Biochemist: The target is RecX, a bacterial regulator of the recombinase RecA.

Target sequence: MAFYSRGRRPLAEEEKSTDAAKARTRAMELLAGQELSSGQLYERLNRRYTQQTSAAVVAEMVQREYINDARYAETCAHALLAAKKSRRAAAQNLRQKGLAAGEIQQALDAVYTPDASGEDPELEAAAALVEGHYRKKLEAGRRDLVIAALQRRGFSYSIIKEAIRRIEEE

Starting minibinder, 85 residues: SETRERFKAEIEEIKAKLRAAAELTKDNPDAADRRALSQQLIDNGDRLLRTVVSLLEPGSGVGRQEKRLEIIKTMAEQLLAKARQ

Where does the binder sit?

Structural biologist: Its third helix lays I71 and M75 on a largely nonpolar patch formed by target M28, L31, A32 and Y66. Around this lie the target's charged E29, E35, E65 and R71. All structures and binding effects here are computed, and would need experiments to confirm them.

Biochemist: What does R64G do in the binder's third helix?

Structural biologist: Predicted affinity increases. R64 forms a salt bridge with target E35 but sits near the positive target R71, whereas glycine hardly reaches either. Binder R68 also gains a hydrogen bond to the target's G33 backbone. Relief of crowding or repulsion may outweigh the lost bridge. This variant becomes the parent for further substitutions.

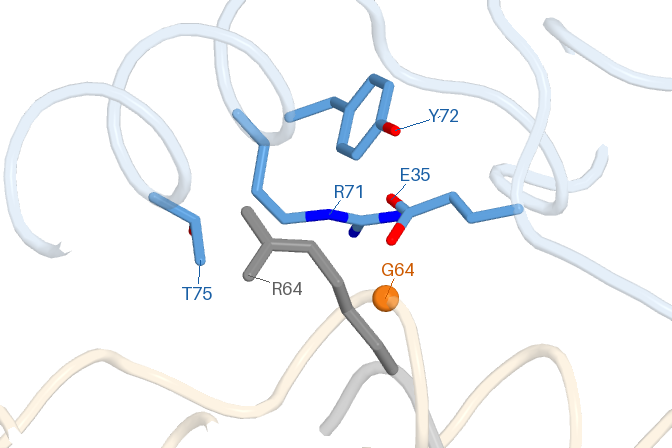
R64G near target E35, R71, Y72 and T75, with the old side chain gray, the new one orange and target residues blue. These views use one predicted model apiece and draw its polar contacts as dashes; the discussion ignores those that don't recur across predictions.

Biochemist: And R68Q with I71V, on the same helix?

Structural biologist: The modelled interaction gets much weaker. Glutamine keeps the hydrogen bonds to the backbone of target A32 and G33, and valine keeps isoleucine's neighbors. The smaller valine may fill the patch less well, but the two effects cannot be separated.

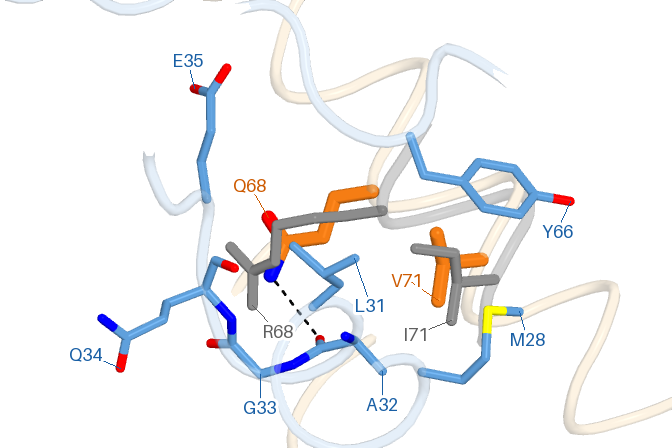
R68Q and I71V with target M28, L31, A32, G33 and Y66.

Biochemist: What about R47L in helix 2, with G64R?

Structural biologist: That pair comes out behind in the prediction. Position 47 loses a marginal contact with target G33. Arginine at 64 again pairs with target E35 beside target R71, while binder R68 loses its bond to G33, consistent with undoing the earlier gain.

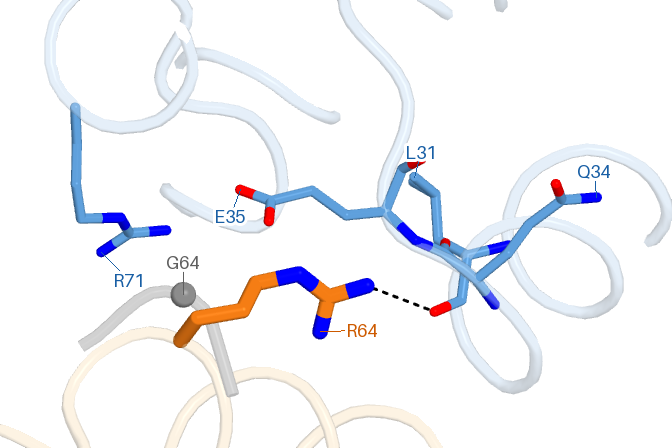
G64R beside target L31, Q34, E35 and R71.

Biochemist: How does the loop substitution G61D fare with R68W?

Structural biologist: Predicted affinity decreases. G61 grazes target T75, while aspartate finds no lasting partner. Tryptophan keeps the backbone bond to target A32 but loses that to G33, perhaps because it has fewer hydrogen-bond donors than arginine. Either substitution could be responsible.

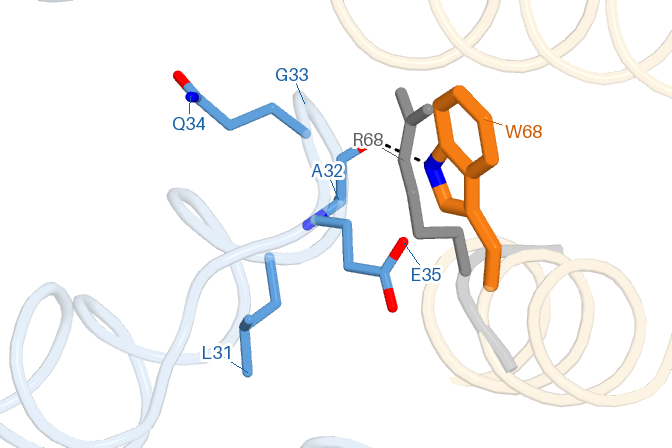
R68W against target L31 through E35.

Biochemist: And P58K, at the end of helix 2?

Structural biologist: It is computed to be favorable. Proline has no stable contact, whereas lysine rests against target A79 and A82. Alanines offer no charge to pair with, so lysine's hydrocarbon stem probably supplies useful packing. The parent now carries K58 and G64.

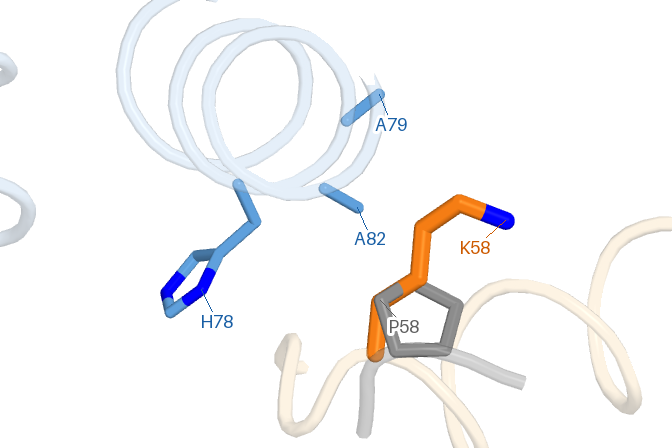
P58K beside target H78, A79 and A82.

Biochemist: What happens with N44S in helix 2 and S60Q in the loop?

Structural biologist: The modelled interaction gets weaker. N44 lies against target A32 and S60 against target H78, and their replacements only skim those residues. Binder K58 also leaves the target alanines. The original side-chain lengths may simply fit better.

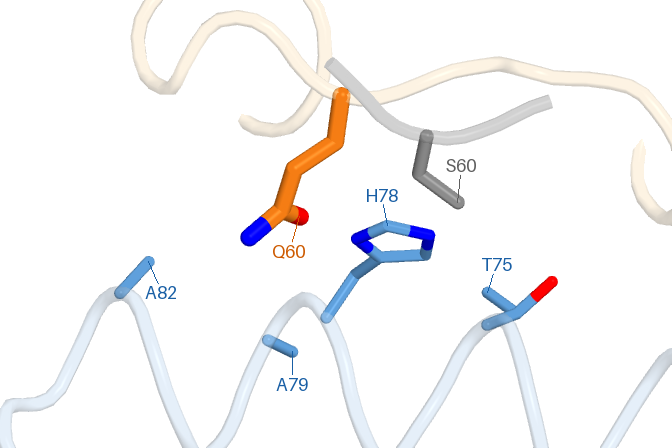
S60Q near target T75, H78, A79 and A82.

Biochemist: What does I71D do?

Structural biologist: Predicted affinity decreases sharply. Isoleucine nestles among target M28, L31, A32 and Y66; with aspartate, the binder cannot be placed reliably. A likely reason is the cost of stripping water from a charge on a nonpolar surface.

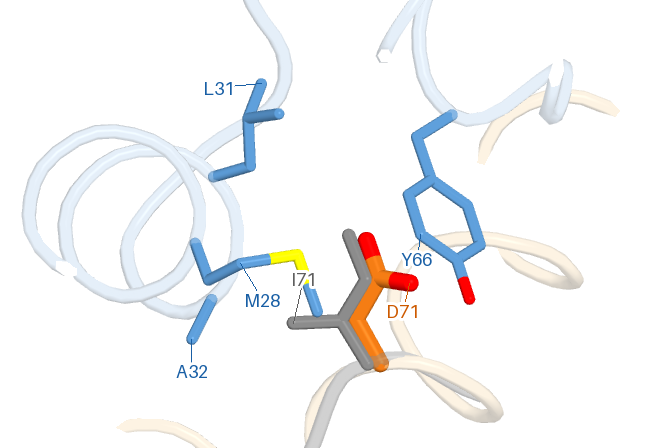
I71D, overlaid on the parent's pose, among target M28, L31, A32 and Y66.

Biochemist: And G64K?

Structural biologist: It comes out far behind in the prediction. Lysine makes a salt bridge to target E35 that glycine cannot, but binder N44, L55 and K58 lose packing with target A32, T75 and A79, respectively. A side chain here may nudge helix 2 out of position.

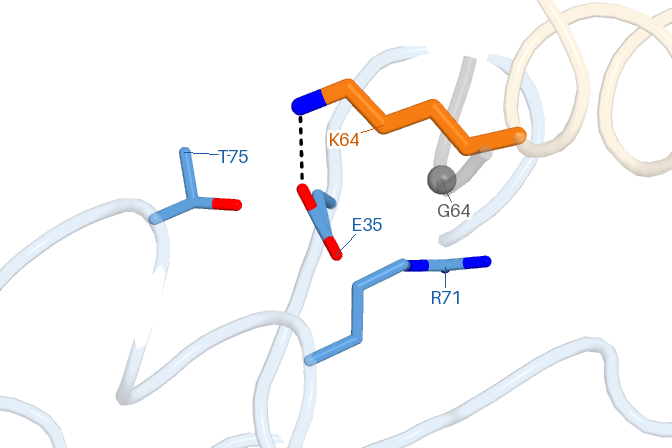
G64K with target E35, R71 and T75.

Biochemist: How about R47D with K58L?

Structural biologist: The modelled interaction gets stronger. Aspartate gives up the hydrogen bond that R47 makes to the target's G33 backbone in this parent, while binder N44 gains one to the A32 backbone. Leucine keeps lysine's contacts with target A79 and A82 and plausibly suits their methyl groups better, though the credit belongs to the pair. Both enter the parent.

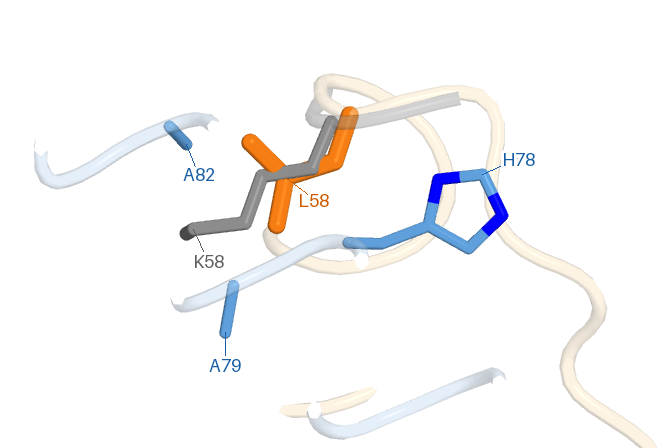
K58L beside target H78, A79 and A82.

Biochemist: What does G64I do to this parent?

Structural biologist: It is computed to be strongly unfavorable. Isoleucine presses against target E35 and R71, which glycine scarcely meets, while binder L58 loses target A79 and binder S60 loses target H78. Since isoleucine is uncharged, repulsion alone cannot explain this position; bulk or backbone geometry seems likelier.

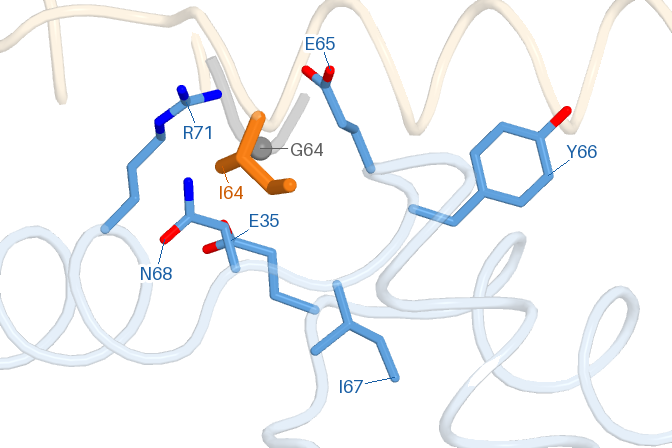
G64I among target E35, E65, Y66 and R71.

Biochemist: And K67P, in helix 3?

Structural biologist: There is a large decrease in predicted affinity. Lysine lies along target E65 and Y66; proline contacts Y66 and R71 instead, and helix 2 loses contacts too. Proline lacks the backbone hydrogen a helix needs, so distortion is plausible.

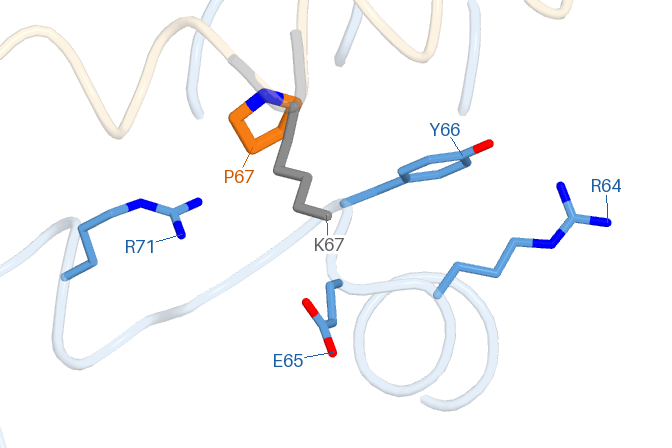
K67P near target R64, E65, Y66 and R71.

Biochemist: What about E70L with I71V?

Structural biologist: This variant falls far behind in the prediction. Leucine packs against target Y66, which E70 only brushes, while binder K67 loses that ring. Valine again keeps isoleucine's partners. It may fit them more loosely, but the contacts do not settle the cause.

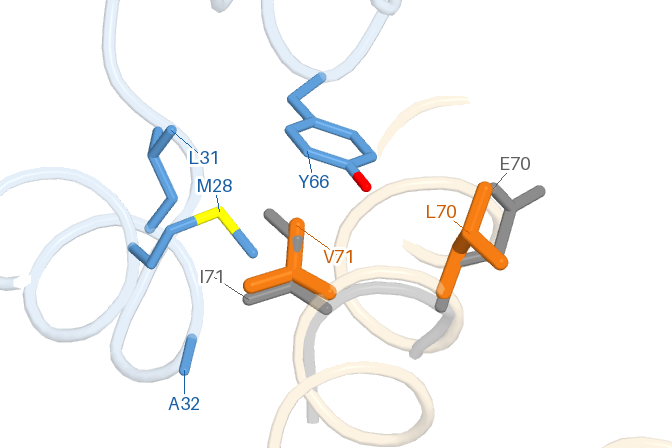
E70L and I71V with target M28, L31, A32 and Y66.

Biochemist: And N44E with K67R?

Structural biologist: Together they make the modelled interaction much weaker. Position 44 shifts its backbone hydrogen bond from target A32 to G33. Arginine keeps lysine's packing but brings its charge near target R71. The shift, the repulsion or both could matter.

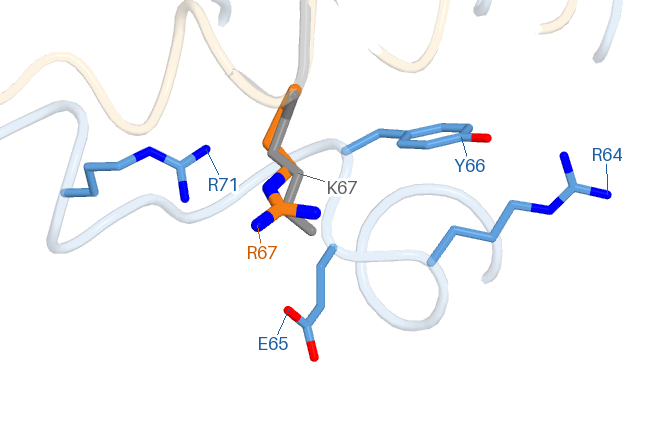
K67R near target R64, E65, Y66 and R71.

Biochemist: How do D47H and R68H fare?

Structural biologist: They are computed to be highly unfavorable. Position 47 loses its faint contact with target G33. H68 bonds to the backbone of target L31 and A32, where arginine bonds to A32 and G33, so the shorter ring may be a poor stand-in. Its effect is not isolated, however.

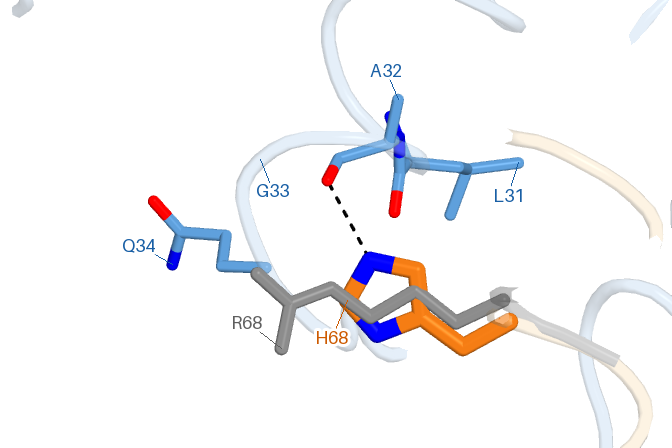
R68H against target L31, A32, G33 and Q34.

Biochemist: What about G61R with I71V?

Structural biologist: Predicted affinity decreases greatly. In the parent, G61 is near target T75 and I71 sits on the nonpolar patch, but this variant has no trustworthy pose to compare. Every variant containing I71V fares badly, which casts suspicion on valine, although it never appears alone.

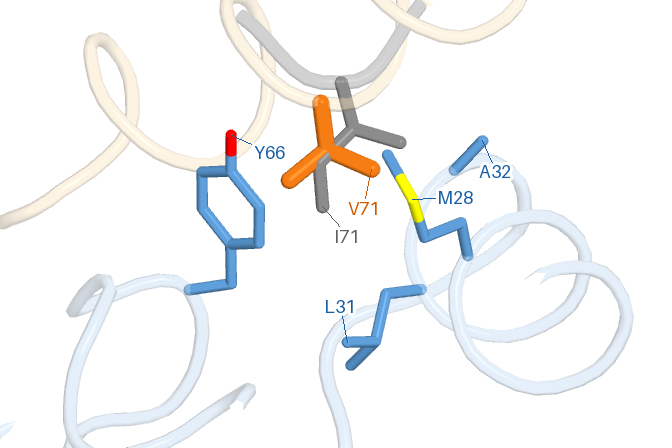
I71V among target M28, L31, A32 and Y66.

Biochemist: And G64R with K67W?

Structural biologist: The prediction puts it far behind the parent. No dependable arrangement emerges, so the new contacts are unknown. Arginine adds bulk by target E35 and R71, and tryptophan replaces a flexible lysine along target E65 and Y66, making crowding a reasonable guess.

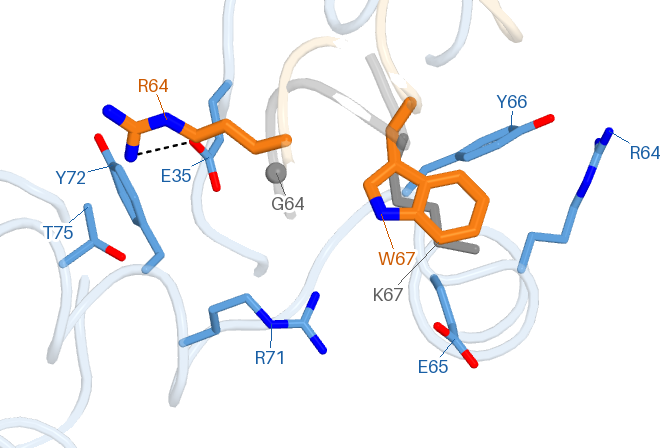
G64R and K67W with target E35, E65, Y66 and R71.

Biochemist: What does N44D do?

Structural biologist: Predicted affinity is essentially unchanged. Aspartate still rests on target A32 but loses asparagine's hydrogen bond to its backbone, suggesting that this bond adds little. The parent keeps N44.

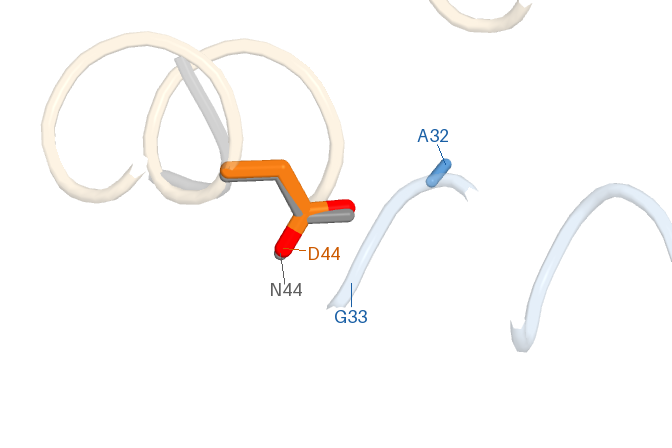
N44D beside target A32 and G33.

Biochemist: Which design is best overall?

Structural biologist: The one carrying R47D, P58L and R64G relative to the start, which it far surpasses in the prediction. Its interface is modelled with confidence.

Final sequence: SETRERFKAEIEEIKAKLRAAAELTKDNPDAADRRALSQQLIDNGDDLLRTVVSLLELGSGVGGQEKRLEIIKTMAEQLLAKARQ

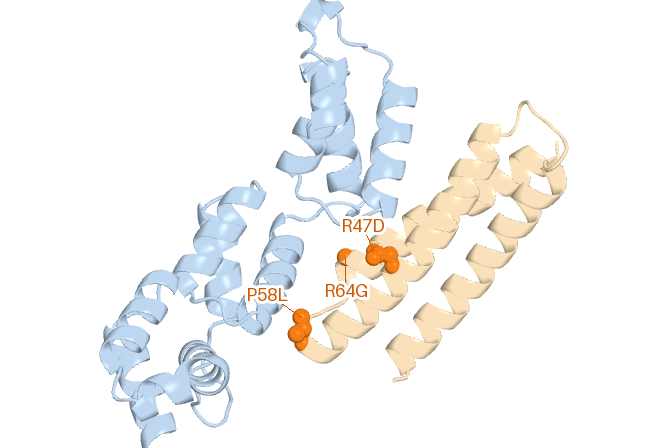
The final complex, with the target pale blue, the binder pale orange and side chains that differ from the start as orange spheres.

Biochemist: So what does this target want from a binder?

Structural biologist: The predictions favor a nonpolar center, with binder I71 on target M28, L31, A32 and Y66, flanked by binder I72 and M75. Beside it, they favor a long hydrogen-bond donor, R68, for the backbone of target A32 and G33, and a flexible K67 along target E65 and Y66.

Farther out, they favor an aliphatic side chain at 58 reaching target A79 and A82. Binder L55 and S60 meet target T75 and H78, and asparagine or aspartate serves at 44. Several of these preferences rest on paired substitutions.

At 64 they favor glycine, even at the price of a salt bridge. The things to avoid are bulk there, proline at 67, and a negative charge, or probably a smaller side chain, at 71.